# Side-chain changes in a minibinder for a bacterial DUF1993 protein

The target is a bacterial DUF1993 domain-containing protein: MSLSLYEIAVPNYLQTLTAVSGFLKKGAAFCEEQGTNPNDIVAARVIDDMLPFSFQIASIAHHSFGAVEGVQSGTFSPPKDPGTHDYASLQKLVDDAKAGLEKVTPDALDAFQGKDVIFHLGKHQLPFTAENFLLSFSFPNFYFHASTAYDILRARGVKIGKADFIGPLRMKM

The starting binder has 82 residues: GLSPEGRGLRALVKALAASVGDKDFDADKDRSDKELDDLFDDLLFEAVFRDGDTPDARRAAQRYIDDFPDSENAIALAFVLN

Modelled complex:
Amino acid sequence: MSLSLYEIAVPNYLQTLTAVSGFLKKGAAFCEEQGTNPNDIVAARVIDDMLPFSFQIASIAHHSFGAVEGVQSGTFSPPKDPGTHDYASLQKLVDDAKAGLEKVTPDALDAFQGKDVIFHLGKHQLPFTAENFLLSFSFPNFYFHASTAYDILRARGVKIGKADFIGPLRMKM
Amino acid sequence: GLSPEGRGLRALVKALAASVGDKDFDADKDRSDKELDDLFDDLLFEAVFRDGDTPDARRAAQRYIDDFPDSENAIALAFVLN
Repeated sequence: MSLSLYEIAVPNYLQTLTAVSGFLKKGAAFCEEQGTNPNDIVAARVIDDMLPFSFQIASIAHHSFGAVEGVQSGTFSPPKDPGTHDYASLQKLVDDAKAGLEKVTPDALDAFQGKDVIFHLGKHQLPFTAENFLLSFSFPNFYFHASTAYDILRARGVKIGKADFIGPLRMKM
Repeated sequence: GLSPEGRGLRALVKALAASVGDKDFDADKDRSDKELDDLFDDLLFEAVFRDGDTPDARRAAQRYIDDFPDSENAIALAFVLN
């Protein structure tokens, strides 16, 4: 009757991660066609007071596979080490997050339905149910950063459109 | 005295306090690194639950993140305020 925790989260993350993986590859291919270095995109921003492309991509991984790991552990925090990235390592972050989610089974995640997830922000602890952690906190962040990454590439001339962001639709067959 | 990060954090805390409308914030008070960390933590929490984002606070936040990208405070700031 209702969607399980797995059905809420994993297919949705995988659809958009597949899309992000694809448009990252299109970004690299565009740079090759133009004779430009894709690493010039890594520090690019929509505007000076928004986070660079590298942080947008790292946040996509943190709010997808990282969020599922957070449900399973019961805790979630801002990342402790943002790391240093080039374009290839950003592609790997997305591909690794996708691969990690592909290993999550319904039984492994559904065991946490109704359980708590505590988001640690400094000394503050913000409690969520697993469902609301994913729906109210993680998904809005995930799509925000995915859209921002898409927009940075699009603004730099990469030939991508709405279909490249939406990814493979899961239509009723 | 304050560490280099502590001096940067003092400037950021001042901007955040103004952003959330803290009229009683004493910017001239002598504070330790730890006192600034505690203030930042509280002001960041308040900013997340208030519409206190201003152009000055955004600029101060971005400068702090750029100057101290590996600090826990900068990571938390980036995570919640963009």

Binder helix 2 lies against the target's Lys123, His124 and Leu126. Helix 3 meets a target loop bearing Arg45 and Asp49, and helix 4 covers a largely nonpolar target surface that includes Leu51, Phe55, Phe119 and Leu121. All structures here are computed, and every verdict on binding comes from a prediction of the interface rather than a measurement. Each variant is made from, and compared with, the best design so far, called the template.

## 1. F45D

Binder Phe45, on helix 2, rests against target His124 and Leu126. Changing it to aspartate is predicted to impair binding, and the template stays. The variant has no reliably modelled position on the target. A short, charged side chain probably cannot replace the ring as a cover for nonpolar Leu126.

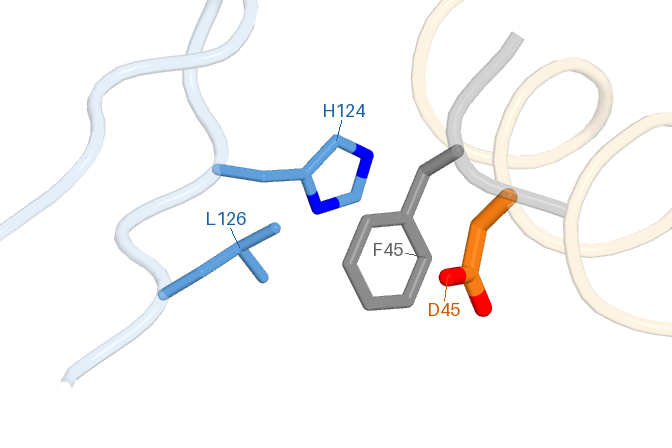
F45D beside target His124 and Leu126, with the old side chain gray, the new one orange and target residues blue. Dashes in these pictures mark polar contacts in a single prediction; some don't hold up in repeat predictions, and the text doesn't count them.

## 2. Q62I

On helix 3, binder Gln62 hydrogen-bonds to target Arg45 and touches Asp49. Isoleucine here is predicted to stabilize the complex, and the variant becomes the template. Ile62 gives up the hydrogen bond but lies along target Asp49, Met50 and Leu51, while binder Ile65 now reaches Leu51 too. Burying this nonpolar patch seems worth more than the polar contact.

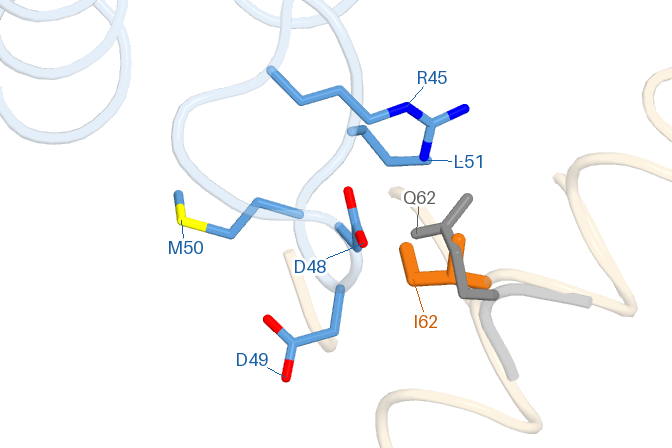
Q62I with target Arg45 and Asp48 through Leu51.

## 3. D42F, L44M, R58E, A78S

Binder Asp42 grazes target His124, Leu44 meets target Leu121, Arg58 forms a salt bridge with target Asp49, and Ala78 sits against target Phe55. The variant comes out far behind in the prediction and is dropped. No dependable binding geometry emerges. Glu58 may repel the aspartate and Ser78 may suit the aromatic ring poorly, but neither effect is isolated.

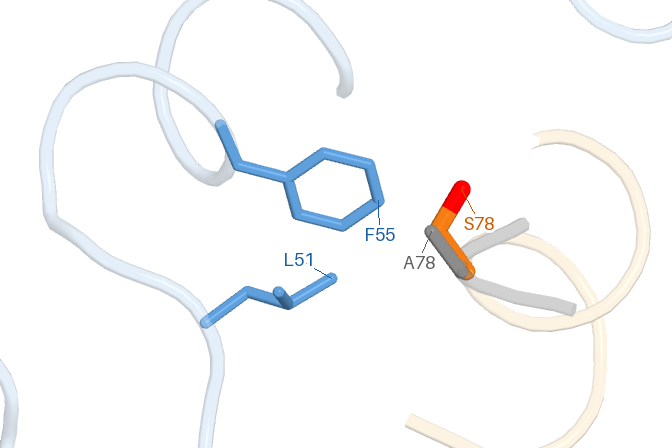
A78S with target Leu51 and Phe55.

## 4. F45L, A76L

Binder Phe45 covers target His124 and Leu126, while Ala76 on helix 4 only brushes target Pro78 and Leu121. Predicted binding is about unchanged, so the template stands. Leu45 keeps the ring's partners and adds target Leu121. Leu76 settles against target Pro78, Leu121 and Gly122, but binder Ile75 loses Pro78. Leucine, unlike aspartate, appears acceptable at position 45, although the two changes could offset each other.

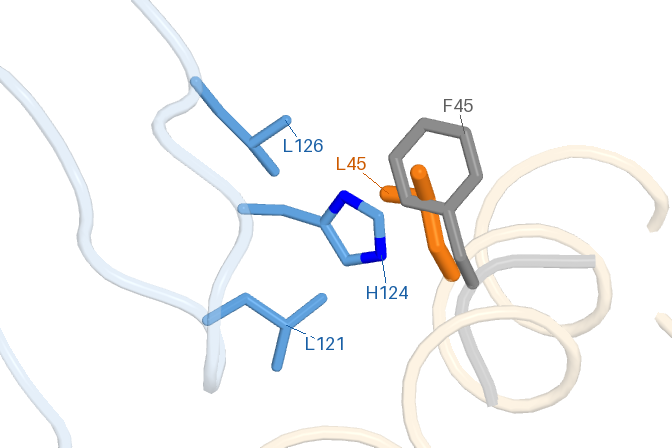
F45L with target Leu121, His124 and Leu126.

## 5. D38T, D41N, R58H, I62E

Binder Asp38 pairs with target Lys123, and Asp41 hydrogen-bonds to target Lys123 and His124. Binder Arg58 pairs with target Asp49, beside the patch under Ile62. These changes are predicted to destabilize the complex greatly and are discarded. The variant cannot be placed with confidence. Plausibly, it forfeits salt bridges on both helices while Glu62 brings negative charge close to target Asp49.

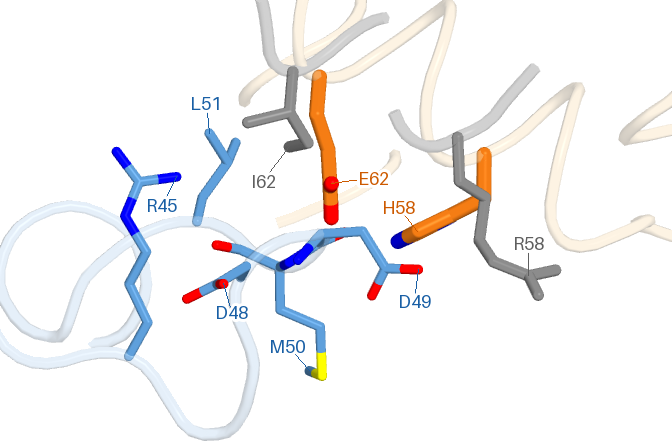
I62E and R58H, overlaid on the template's pose, with target Arg45 and Asp48 through Leu51.

## 6. L39A, A61V, N73K, A76Q

Binder Leu39, Ala61 and Asn73 have no lasting target contact, and Ala76 lightly touches target Pro78 and Leu121. The variant comes out ahead in the prediction, and all four changes are kept. Gln76 leans on target Leu121, and binder Asn82 gains a hydrogen bond to the backbone of target Asp49, although binder Ile75 loses Pro78. The other new residues stay off the target but might adjust helix packing, so the credit cannot be assigned.

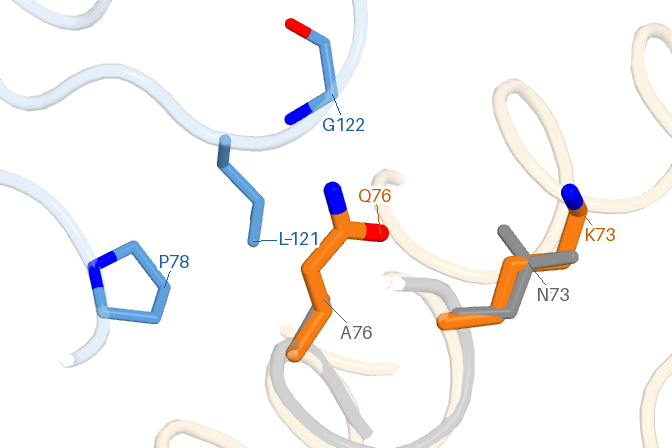
A76Q and N73K with target Pro78, Leu121 and Gly122.

## 7. G52I, N82Q

Binder Gly52 lies in a loop without a steady target partner. The terminal Asn82 touches target Met50 and Leu51 and hydrogen-bonds to the backbone of Asp49 and Leu51. The pair of changes is predicted to improve binding and enters the template. Gln82 keeps those hydrogen bonds and trades Met50 for target Phe55, while binder Arg58 loses its salt bridge. Glutamine's longer reach may help, though Ile52 could contribute indirectly.

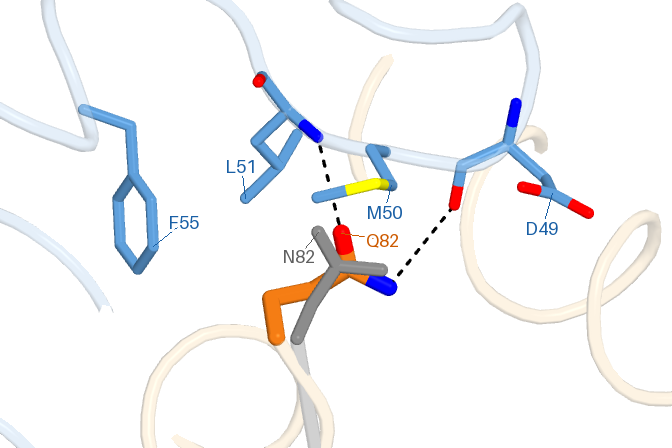
N82Q with target Asp49, Met50, Leu51 and Phe55.

## 8. F45L, R50Q, D51G, D70T

Binder Phe45 still contacts target His124 and Leu126. Binder Arg50 and Asp51 lack steady target partners, and Asp70 skims target Pro82. Together the changes are predicted to stabilize the complex and are carried forward. Leu45 holds the same partners, the other three make no regular contact, and binder Val80 regains target Phe119, which it lost in variant 7. These contacts do not clearly explain the gain.

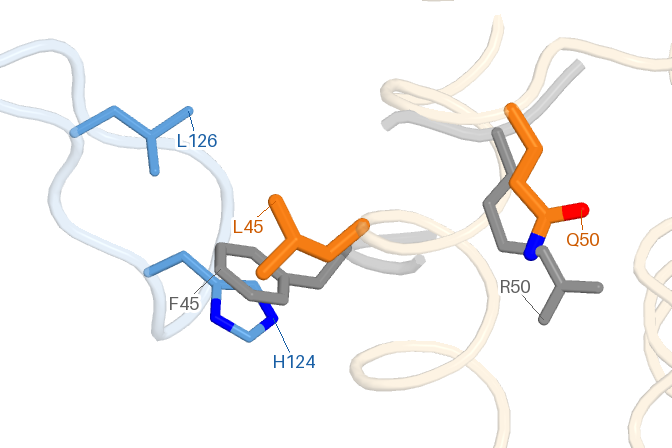
F45L and R50Q with target His124 and Leu126.

## 9. L44V

Binder Leu44, on helix 2, presses against target Leu121. With valine, the variant comes out about level in the prediction and is not adopted. The shorter side chain hardly reaches Leu121, but binder Asp41 and Asp42 gain hydrogen bonds to the target's Lys123 backbone and His124, respectively. These may compensate for the looser packing.

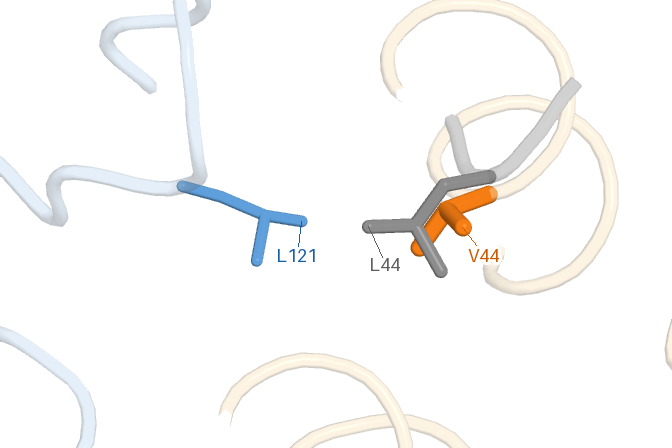
L44V with target Leu121.

## 10. G8A, L45F, I62Q, Q82P

Binder Gly8, on helix 1, is off the interface, and Leu45 meets target His124 and Leu126. Binder Ile62 and Gln82 both engage the target loop around Leu51. The changes are predicted to impair binding severely and are rejected. Phe45 keeps the same partners, but Gln62 touches only target Asp49, and Pro82 loses the backbone hydrogen bonding and target Phe55. A poorer hold on the loop is the likely cause, consistent with variant 2.

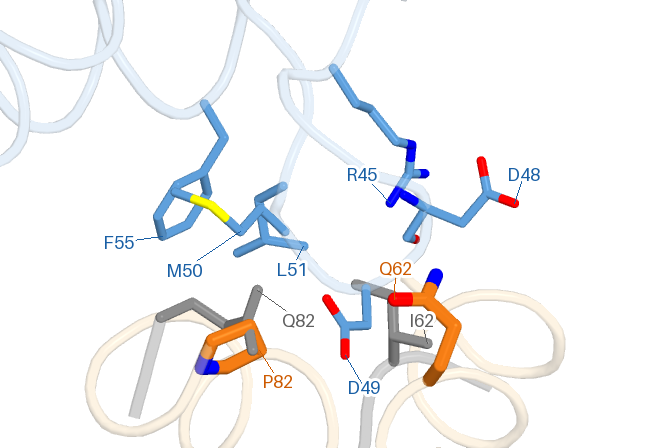
I62Q and Q82P with target Arg45, Asp48 through Leu51, and Phe55.

## 11. L77V

Binder Leu77 belongs to helix 4 but makes no persistent target contact. Valine is predicted to improve binding and joins the template. Val77 also stays off the target, yet binder Asp41 and Asp42 gain hydrogen bonds to the target's Lys123 backbone and His124. A shift in helix packing is possible. However, the same bonds appear in variant 9 without a gain, so they are an incomplete explanation.

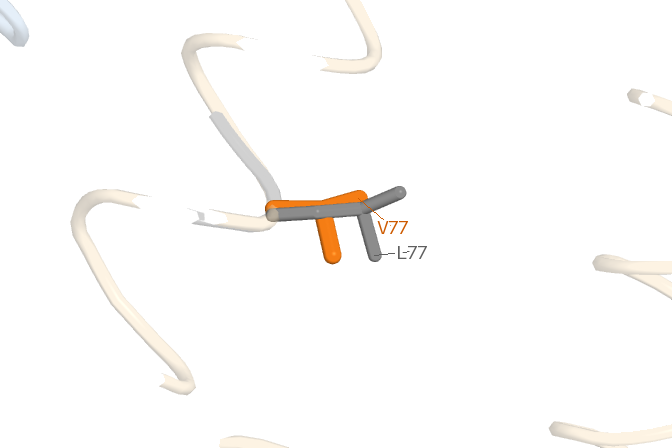
L77V, with no target residue near enough to draw.

## 12. D56E

Binder Asp56, on helix 3, has no steady partner on the target. Glutamate is predicted to leave the stability of the complex about the same, and the template is retained. Glu56 finds no partner either, as might be expected when a side chain outside the interface lengthens a little and keeps its charge.

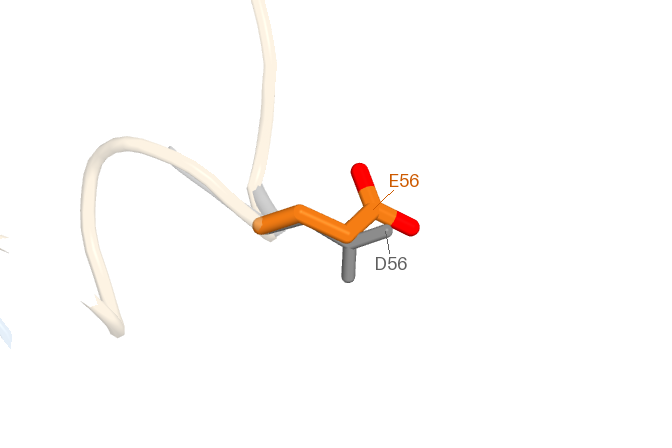
D56E, with no target residue within drawing range.

## 13. L45Y, R58N, I62H, V80W

Binder Leu45 and Val80 rest on the target strands bearing Phe119, Leu121, His124 and Leu126. Binder Arg58 touches target Asp49, and Ile62 spans target Asp49 through Leu51. The variant comes out far behind in the prediction and is set aside.

Tyr45 keeps its position's contacts, and Trp80 adds target Leu126 and Phe137. However, His62 loses target Met50 and Leu51, Asn58 scarcely reaches Asp49, and binder Asp41 and Gln82 lose hydrogen bonding. Extra contact in one region apparently fails to repay losses elsewhere, and the added bulk may itself displace the binder.

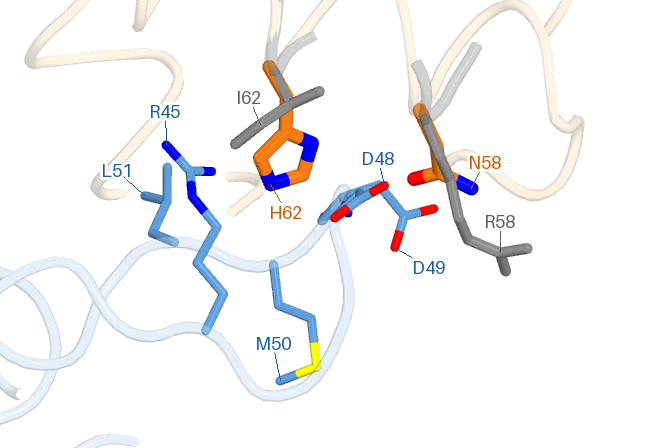
I62H and R58N with target Arg45 and Asp48 through Leu51.

## 14. L45A, V48K, I65V, A78L

Binder Leu45 covers target His124 and Leu126, and Val48 grazes target Leu121. Binder Ile65 and Ala78 meet target Leu51 and Phe55, respectively. The changes are predicted to destabilize the complex greatly, and none is kept. No trustworthy arrangement is found. Ala45 and Val65 may leave gaps, Lys48 may put charge by a nonpolar surface, and Leu78 may crowd Phe55.

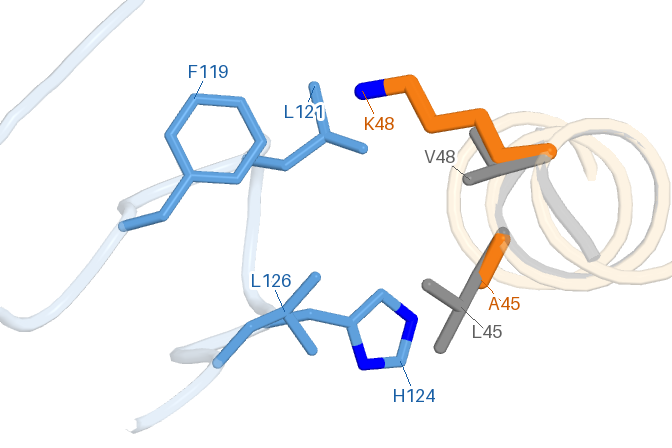
L45A and V48K, overlaid on the template's pose, with target Phe119, Leu121, His124 and Leu126.

## 15. K14A, I62A, D66E, Q76A

Binder Lys14 is off the interface, Ile62 covers target Asp49 through Leu51, Asp66 forms a salt bridge with target Arg45, and Gln76 touches target Leu121. The variant is predicted to impair binding, so the template remains. Ala62 retains only Asp49, Glu66 merely brushes Arg45, and Ala76 makes only glancing contact. Lost packing probably contributes, and the vanished salt bridge suggests that keeping a charge need not preserve its geometry.

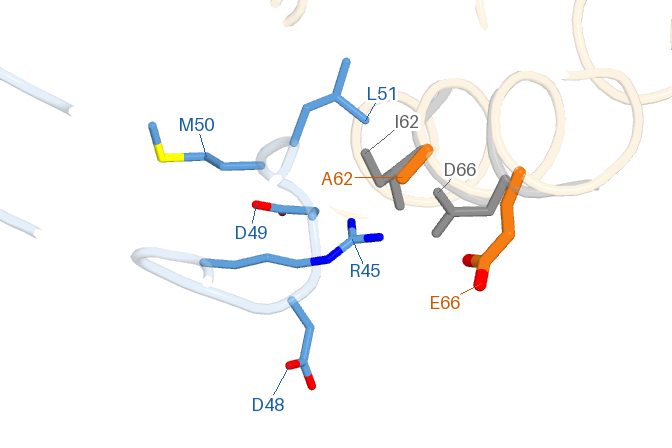
I62A and D66E with target Arg45 and Asp48 through Leu51.

## 16. D38E, I65Y, F79I, V80L

Binder Phe79 fills a pocket formed by target His62, His63, Phe76, Pro78, Pro79, Phe119 and Phe137. Its neighbor Val80 meets target Phe119 and Leu121, while binder Asp38 pairs with target Lys123 and Ile65 touches target Leu51. The variant comes out far behind in the prediction and is discarded. Tyr65 adds target Phe55, but Glu38, Ile79 and Leu80 all lose steady contact. The vacated pocket is the likeliest cause, although F79I is not tested alone.

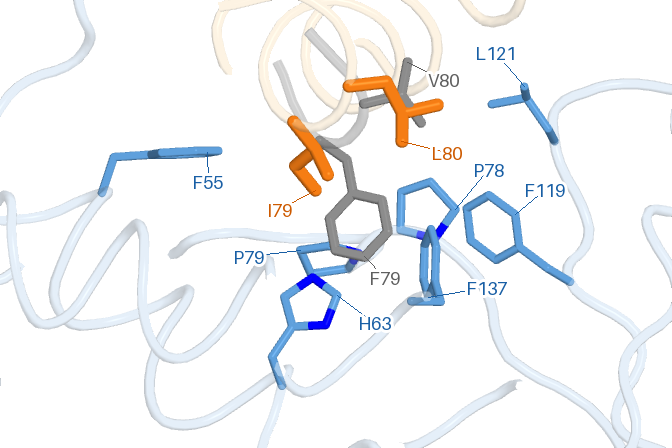
F79I and V80L with target Phe55, His63, Pro78, Pro79, Phe119, Leu121 and Phe137.

## The resulting design

Variant 11 is the best overall and comes out far ahead of the start in the prediction. It carries L39A, F45L, R50Q, D51G, G52I, A61V, Q62I, D70T, N73K, A76Q, L77V and N82Q.

Its sequence is: GLSPEGRGLRALVKALAASVGDKDFDADKDRSDKELDDAFDDLLLEAVFQGIDTPDARRAVIRYIDDFPTSEKAIQVAFVLQ

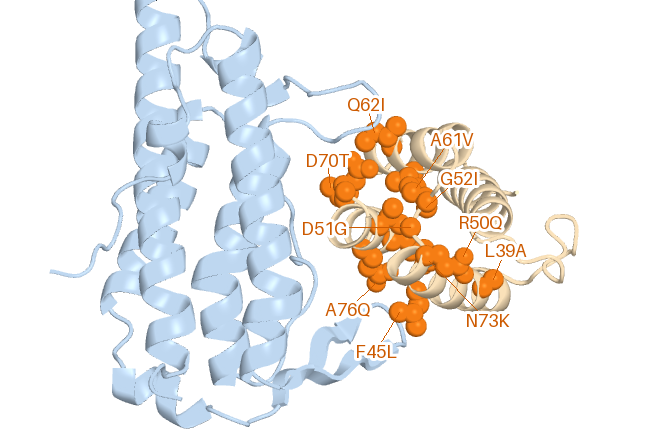
The final complex, with the target pale blue, the binder pale orange and side chains that differ from the start as orange spheres.

## What this target wants from a binder

The predictions favor a nonpolar center. On helix 4, this means aromatic Phe79 in the target's pocket, flanked by small Ala78 and compact Val80. On helix 3, Ile62 and Ile65 cover the target loop around Leu51, and isoleucine at 62 has the support of a single-change variant. Binder position 45 suits a hydrophobic residue such as leucine or phenylalanine. Valine is favored over leucine at 77, apparently indirectly.

At the rim, the favored design uses polar partners. Binder Asp38, Asp41 and Asp42 engage target Lys123 and His124, Asp66 pairs with target Arg45, Arg58 lies against target Asp49, and Gln82 hydrogen-bonds to the target loop's backbone.

The predictions disfavor aspartate at binder position 45 and glutamine at 62. With less certainty, because the changes come in groups, they also argue against placing acids near target Asp49, putting small or polar residues at 62, using proline at 82, and replacing Ala78 or Phe79.